The target was an mRNA interferase toxin of the RelE/StbE family, from a type II toxin-antitoxin system of Verrucomicrobiota. Its site was a largely helical surface, bordered by strand and loop, that mixed nonpolar and charged side chains.

Target sequence: MKTPRYDVEIGSNAQKQTDSLDAVIGASIERKILWLSENASSLIHRRLVGMPRNLEGLCKVRLGDYRILYWIYPEKKLIRIYRVQHRSEVYRDF

Starting binder, a 118-residue nanobody: EVQLVESGGGLVQPGGSLTLSCAASGFTISNYIMAWYRQAPGKKRELVAGIFVDGSTYYMDSVKGRFTISRDNAKNSVYLQMNSLRAEDTAVYYCAATKGLFSPIKYWGQGTLVTVSS

The predicted pose of the binder on its target:
């Protein structure tokens, strides 16, 4: 049986961050997001600890030196992409 | 003026084949993810196939093994080879350009109708 696919919403800042990447890295990020959407129900989603209240429940997934931060809503089968950045930058505002 | 113009749609028997073409003008496709969507009467538009900048591809499950997306950046064109067509493949097919398969579509084509019927 094929794994149910989650809907994906990309926040405006995450979209800008992805758009600013060179084309090859950007394509890799999009493939990872697709992979996340197809595998969401079978994955252990790694929650960040110590987040401010407005970022509670935020998860991460890695792609090389890049991090994709997202929320997952199993009841809606929805993933919301919050941030896409190099690991050296992704946590600066926390 | 930016345009995506689809062609190659038509009436075909079940089990038959069609090749859809999408010619882009007013921009270059080389830095875009290109995709085919389809919309059957009374249904929501759905992603059928996508091709990333690096040439890797994605297909919805019901078309895997039957459909092949390809791109030719030199001709600024995208193609969808459709084999082993079924009645449920009947739809208007749209070419699309985007920065992400789940991101808003930047450019849409006008659509080309594919009808699979005896």
């Amino acid at each position: 049986m094929k794994t149910p696919r989650y809907d994906v919403e990309i926040g405006s800042n995450a979209q800008k961050q992805t758009d600013s990447l060179d084309a090859v890295i950007g394509a890799s990020i999009e493939r990872k997001i697709l992979w996340l959407s197809e595998n969401a129900s079978s994955l252990i989603h790694r929650r960040l600890v110590g987040m401010p209240r407005n970022l509670e429940g935020l998860c991460k997934v890695r792609l090389g030196d890049y991090r994709i931060l997202y929320w997952i809503y199993p009841e809606k089968k929805l993933i919301r992409i919050y941030r896409v950045q190099h690991r050296s930058e992704v946590y600066r505002d926390f | 003026e930016v345009q995506l113009v689809e062609s190659g749609g038509g009436l075909v028997q079940p089990g038959g084949s069609l090749t859809l073409s999408c010619a882009a003008s007013g921009f270059t496709i080389s830095n875009y993810i290109m995709a085919w969507y389809r919309q059957a009467p009374g249904k929501k538009r759905e992603l059928v196939a996508g091709i990333f900048v690096d040439g890797s591809t994605y297909y919805m499950d019901s078309v895997k093994g039957r459909f092949t997306i390809s791109r030719d950046n030199a001709k600024n064109s995208v193609y969808l080879q459709m084999n082993s067509l079924r009645a449920e493949d009947t739809a208007v097919y749209y070419c699309a350009a985007t920065k992400g398969l789940f991101s808003p579509i930047k450019y849409w084509g006008q659509g080309t109708l594919v009808t699979v019927s005896s």

Numbering runs sequentially along each chain, not by an antibody scheme. All structures and binding outcomes here were computed rather than measured.

The first mutant changed binder serine 56 to tyrosine in CDR2 and, in CDR3, leucine 101 to isoleucine, phenylalanine 102 to isoleucine and serine 103 to aspartate. It was predicted to bind less tightly than the start, which remained the working design. Neither could be placed reliably on the target, so contacts offered no explanation.

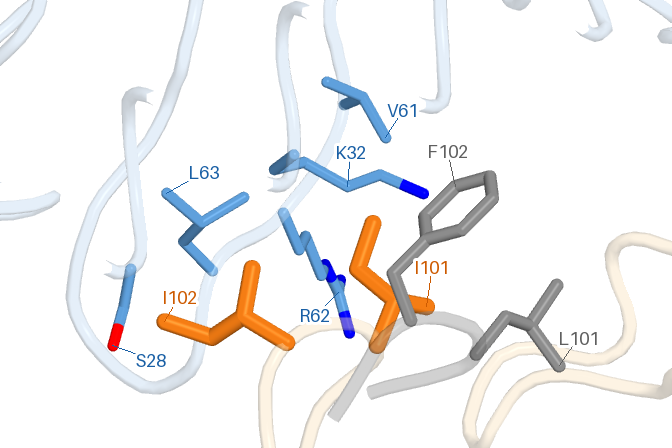
Binder phenylalanine 102 and leucine 101 to isoleucine (old gray, new orange) near target Lys32, Val61 and Leu63 (blue), with the old binder overlaid on the new pose. Throughout, dashed lines are the polar contacts of just the one model drawn; the discussion ignores those that don't recur across predictions.

Changing binder tyrosine 58 to tryptophan in CDR2 and proline 104 to alanine in CDR3 was predicted to favor complex formation strongly. A defined interface emerged, with Trp58 against target Leu34 and Glu38, while Ala104 made no lasting contact. The broader ring may have covered the leucine better, though neither edit was tested alone. Both were kept.

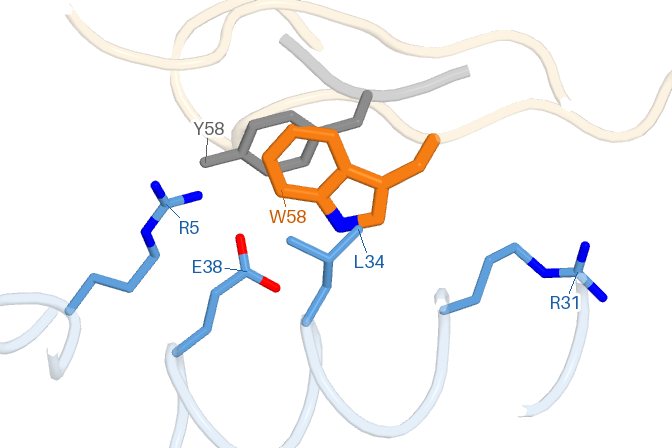
Binder tyrosine 58 to tryptophan, with target Arg5, Arg31, Leu34 and Glu38.

With binder glycine 100 to arginine and phenylalanine 102 to leucine, the modelled interface bound far worse. Gly100 had grazed target Gln15 and Glu30, while Phe102 had covered a hydrophobic patch of target Val8, Ile10, Ile33 and Leu34. The mutant had no dependable placement to show which CDR3 edit mattered, and it was dropped.

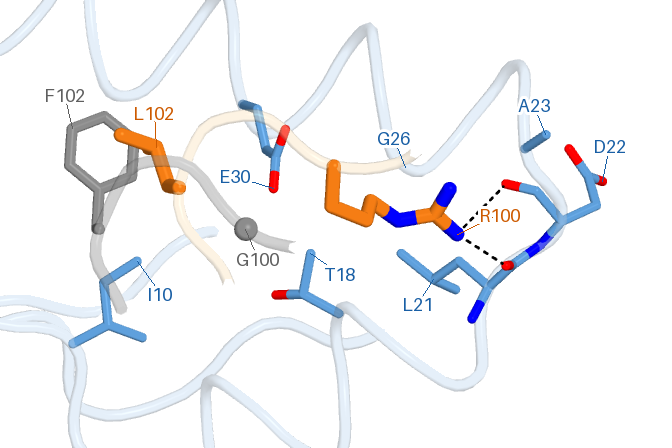
Binder phenylalanine 102 to leucine and glycine 100 to arginine, with target Ile10, Thr18 and Glu30.

The next mutant took binder phenylalanine 52 to aspartate, aspartate 54 to tryptophan, serine 56 to tryptophan and serine 103 to threonine. Its computed outcome was sharply negative for binding, and it was discarded. Phe52 had rested on target Ala27, Glu30 and Arg31, and Asp54 on Val24. Ser56 had hydrogen-bonded to target Arg31, and Ser103 had brushed Ile10 and Gln15. The new pose was uncertain, but an acid near target Glu30 and two bulky rings in CDR2 were plausible liabilities.

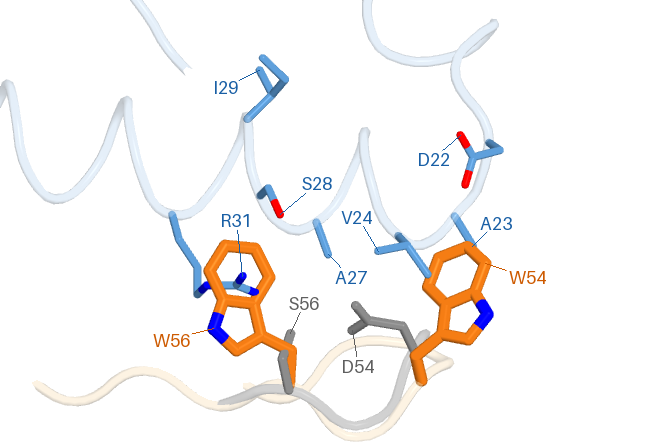
Binder aspartate 54 and serine 56 to tryptophan, overlaid on the earlier pose beside target Val24, Ala27 and Arg31.

A mutant with binder aspartate 54 to glutamine and phenylalanine 102 to leucine was predicted to bind far less tightly than the working design. The old residues had met target Val24 and the hydrophobic patch, respectively, but their replacements could not be located reliably. The cause was unclear, and the working design stood.

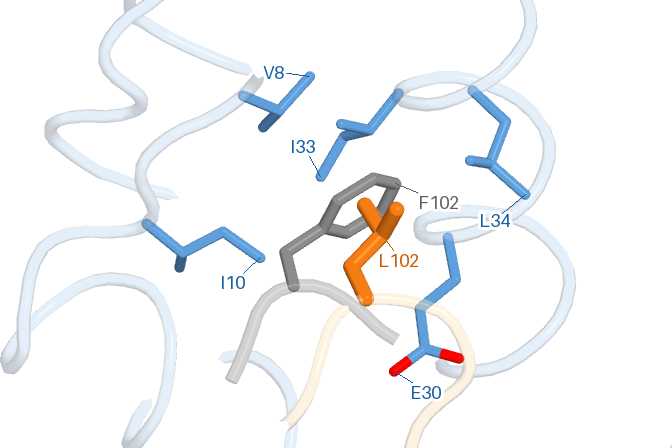
Binder phenylalanine 102 to leucine, with target Val8, Ile10, Ile33 and Leu34.

Combining binder phenylalanine 52 to tyrosine and glycine 100 to serine with aspartate 54 to glutamine and phenylalanine 102 to leucine favored complex formation in the prediction. Tyr52 kept the old ring's contacts, and both it and Ser100 hydrogen-bonded to target Glu30. Leu102 covered the patch except Val8, while Gln54 made only glancing contact. Framework Lys44 and Leu47 gained bonds to target Asp7 and Arg5, though binder Ile33 and Val53 lost packing. Only the two hydroxyl-bearing residues distinguished this mutant from the previous one, suggesting that one or both anchored it. All four edits were carried forward.

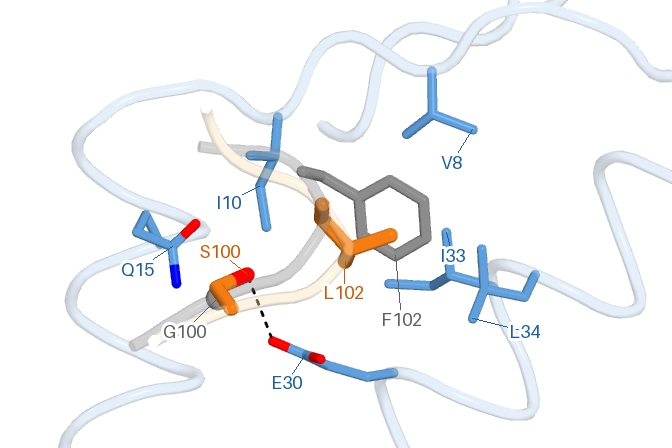
Binder phenylalanine 102 to leucine and glycine 100 to serine, with target Ile10, Glu30 and Leu34.

With binder isoleucine 33 to threonine in CDR1 and isoleucine 105 to valine in CDR3, the interface was predicted to bind better. Ile33 had only skimmed target Glu30, and neither new residue touched the target steadily, so the benefit was probably indirect. The Leu102 backbone gained a hydrogen bond to target Glu30, although Tyr52 lost packing against target Arg31 and Ser103 its bond to target Gln15. This became the working design.

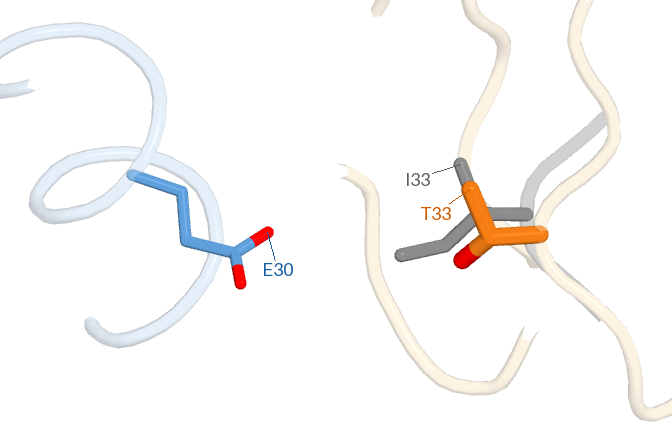
Binder isoleucine 33 to threonine, with target Glu30.

For binder tyrosine 52 to leucine, serine 100 to arginine and leucine 102 to tryptophan, the computed effect on binding was strongly negative. No reliable pose remained. Both hydroxyls that had bonded to target Glu30 were gone, and tryptophan may have been too large for the patch. The mutant was set aside.

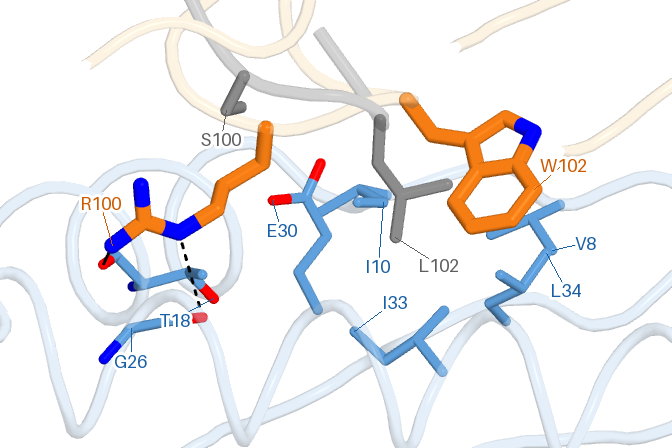
Binder leucine 102 to tryptophan and serine 100 to arginine, with target Ile10, Thr18 and Glu30.

The mutant with binder glutamine 54 to arginine and serine 56 to glycine was predicted to bind much less tightly and was not kept. Gln54 had lightly touched target Ala23 and Val24, and Ser56 had bonded to target Arg31. The new placement was doubtful, but glycine lacks the hydroxyl and may have loosened CDR2, while the added positive charge may have repelled that target arginine.

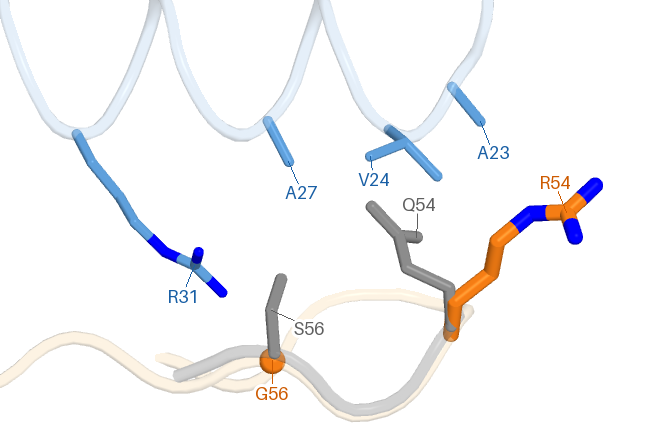
Binder glutamine 54 to arginine and serine 56 to glycine, with target Ala23, Val24 and Arg31.

Changing binder serine 56 to tyrosine, leucine 102 to arginine and serine 103 to arginine was expected to disfavor complex formation heavily. With no settled pose, the cause could only be inferred. Leu102 had lain against target Ile10, Ile33 and Leu34, where burying a charge would be costly, and tyrosine might not reproduce serine's bond to target Arg31. Ser103 had little contact to lose. The working design was unchanged.

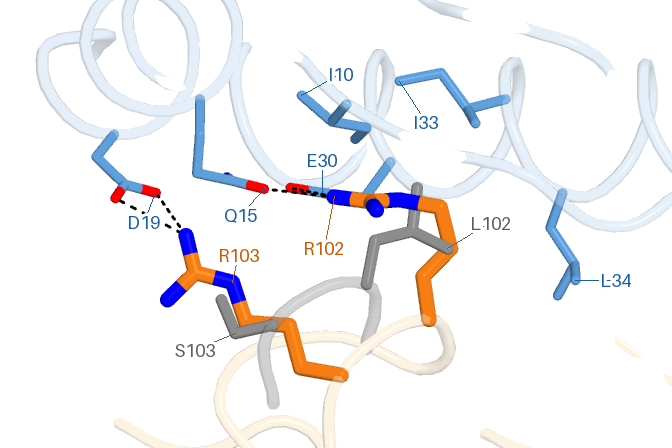
Binder leucine 102 and serine 103 to arginine, with target Ile10, Asp19 and Leu34.

With binder serine 56 to glutamate, serine 100 to aspartate, leucine 101 to glycine and leucine 102 to phenylalanine, the modelled interface bound far worse, and its geometry became uncertain. Aspartate may have repelled target Glu30, formerly Ser100's partner, while glycine removed the side chain that had leaned on target Leu34. No single edit could be blamed, and none was adopted.

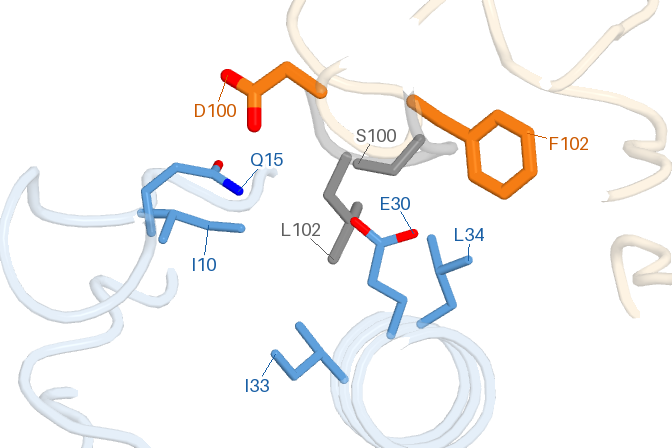
Binder leucine 102 to phenylalanine and serine 100 to aspartate, overlaid on the earlier pose beside target Ile10, Gln15 and Glu30.

Reverting binder glutamine 54 to aspartate, tryptophan 58 to tyrosine and alanine 104 to proline gave a strongly negative computed outcome for binding. Tyr58 still lay against target Arg31 and Leu34 and even added hydrogen bonds to Arg5 and Glu38. Asp54 grazed target Val24, and Pro104 made no steady contact. The Leu102 backbone lost its bond to target Glu30, but the contacts hardly explained so large a fall. The reversions were rejected.

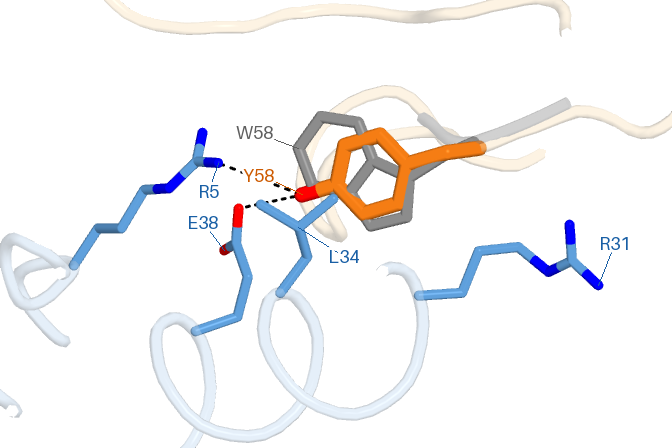
Binder tryptophan 58 to tyrosine, with target Arg5, Arg31, Leu34 and Glu38.

A related mutant combined binder threonine 33 to valine with glutamine 54 to aspartate, tryptophan 58 to tyrosine and alanine 104 to proline. It too was predicted to bind far less tightly than the working design and was dropped. Val33, like threonine, had no stable target contact. The other changes recurred, and framework Asp61 also lost its packing against target Glu38. Tyrosine's extra hydrogen bonds were again no guarantee of improvement.

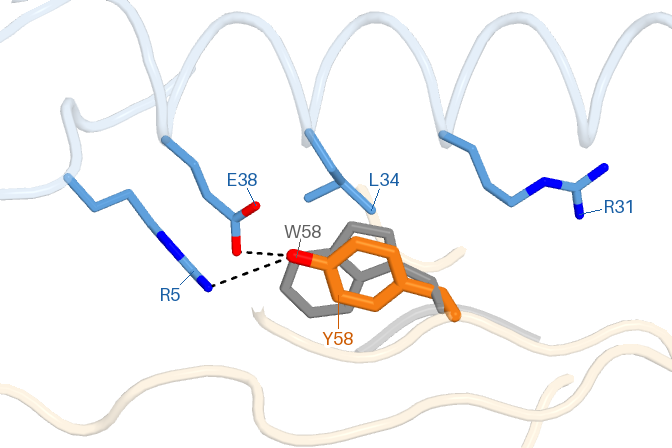
Binder tryptophan 58 to tyrosine in this mutant, among target Arg5, Arg31, Leu34 and Glu38.

Editing binder tyrosine 52 to methionine and leucine 102 to asparagine was predicted to disfavor complex formation greatly. The mutant lacked a trustworthy pose and was discarded. Methionine had no hydroxyl to offer target Glu30, and asparagine, though near leucine in size, was probably too polar for the hydrophobic patch.

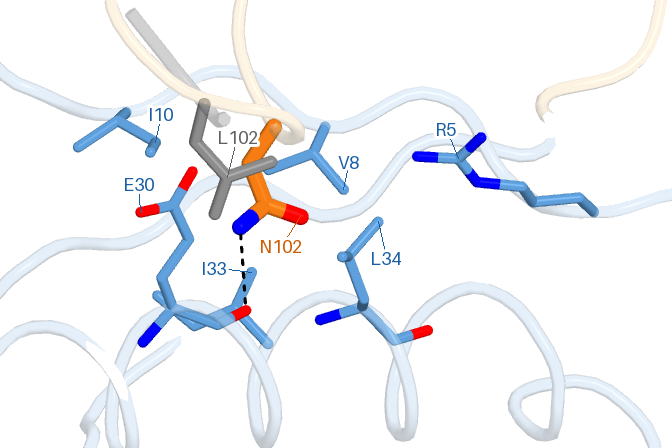
Binder leucine 102 to asparagine, with target Val8, Ile10, Ile33 and Leu34.

For binder tyrosine 52 to glycine and leucine 102 to threonine, the predicted interface bound far worse, so the working design stayed. Placement was again unreliable. Glycine removed the side chain that had met target Ala27 and Glu30, and the shorter, polar threonine presumably covered the patch poorly.

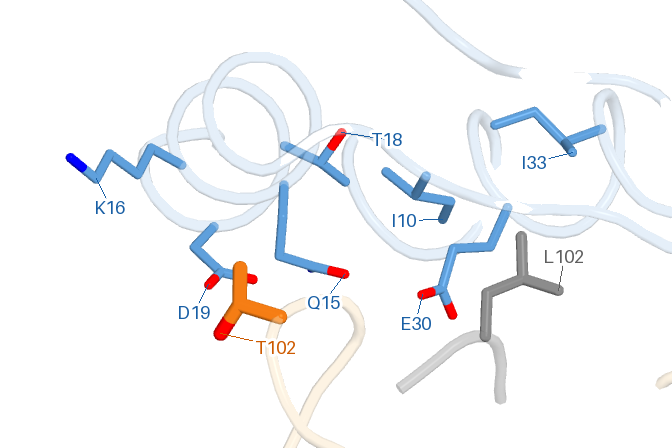
Binder leucine 102 to threonine, overlaid on the earlier pose beside target Ile10, Glu30 and Ile33.

Another mutant changed binder serine 100 to arginine, serine 103 to arginine and alanine 104 to proline. Against the working design, its computed outcome was positive for binding, and all three edits were kept. Where Ser100 had bonded to target Glu30, Arg100 formed salt bridges with target Asp19 and Glu30, hydrogen-bonded to Gln15 and lay along Thr18. Arg103 replaced faint contacts with another salt bridge to target Asp19, and the Leu102 backbone gained a bond to target Gln15. Pro104 had no steady contact. Charge pairing probably helped, although the edits were not separated. Each arginine had earlier appeared in losing mutants that also altered position 102, suggesting that their value depended on the surrounding residues.

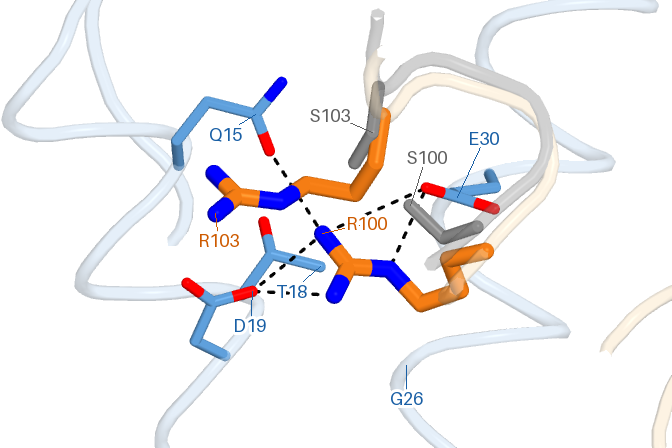
Binder serines 100 and 103 to arginine, with target Gln15, Thr18, Asp19 and Glu30.

That mutant was the best overall, with a confidently modelled interface and far better predicted binding than the start.

Final sequence: EVQLVESGGGLVQPGGSLTLSCAASGFTISNYTMAWYRQAPGKKRELVAGIYVQGSTWYMDSVKGRFTISRDNAKNSVYLQMNSLRAEDTAVYYCAATKRLLRPVKYWGQGTLVTVSS

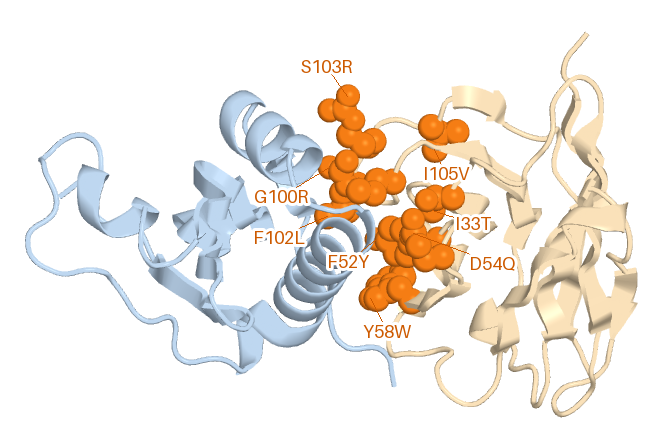
The final complex, with the target pale blue, the binder pale orange and side chains that differ from the start as orange spheres.

The predictions favored a binder that covered target Ile10, Ile33 and Leu34 with nonpolar side chains while surrounding target Glu30 with hydrogen-bond donors. Binder Leu101 and Leu102 did both, through their side chains and backbones respectively. CDR2 fared best with a hydroxyl-bearing ring at 52, a small serine at 56 to bond with target Arg31, and tryptophan at 58 across target Arg31, Leu34 and Glu38. With that core intact, arginines at binder positions 100 and 103 suited target Asp19, while framework Glu46 and Leu47 held target Arg5. The predictions disfavored mutants that removed the ring at binder position 52, replaced Ser56 or Trp58, put an acid at 100, or made 102 polar, charged or as large as tryptophan, although each of those edits was tested only alongside others.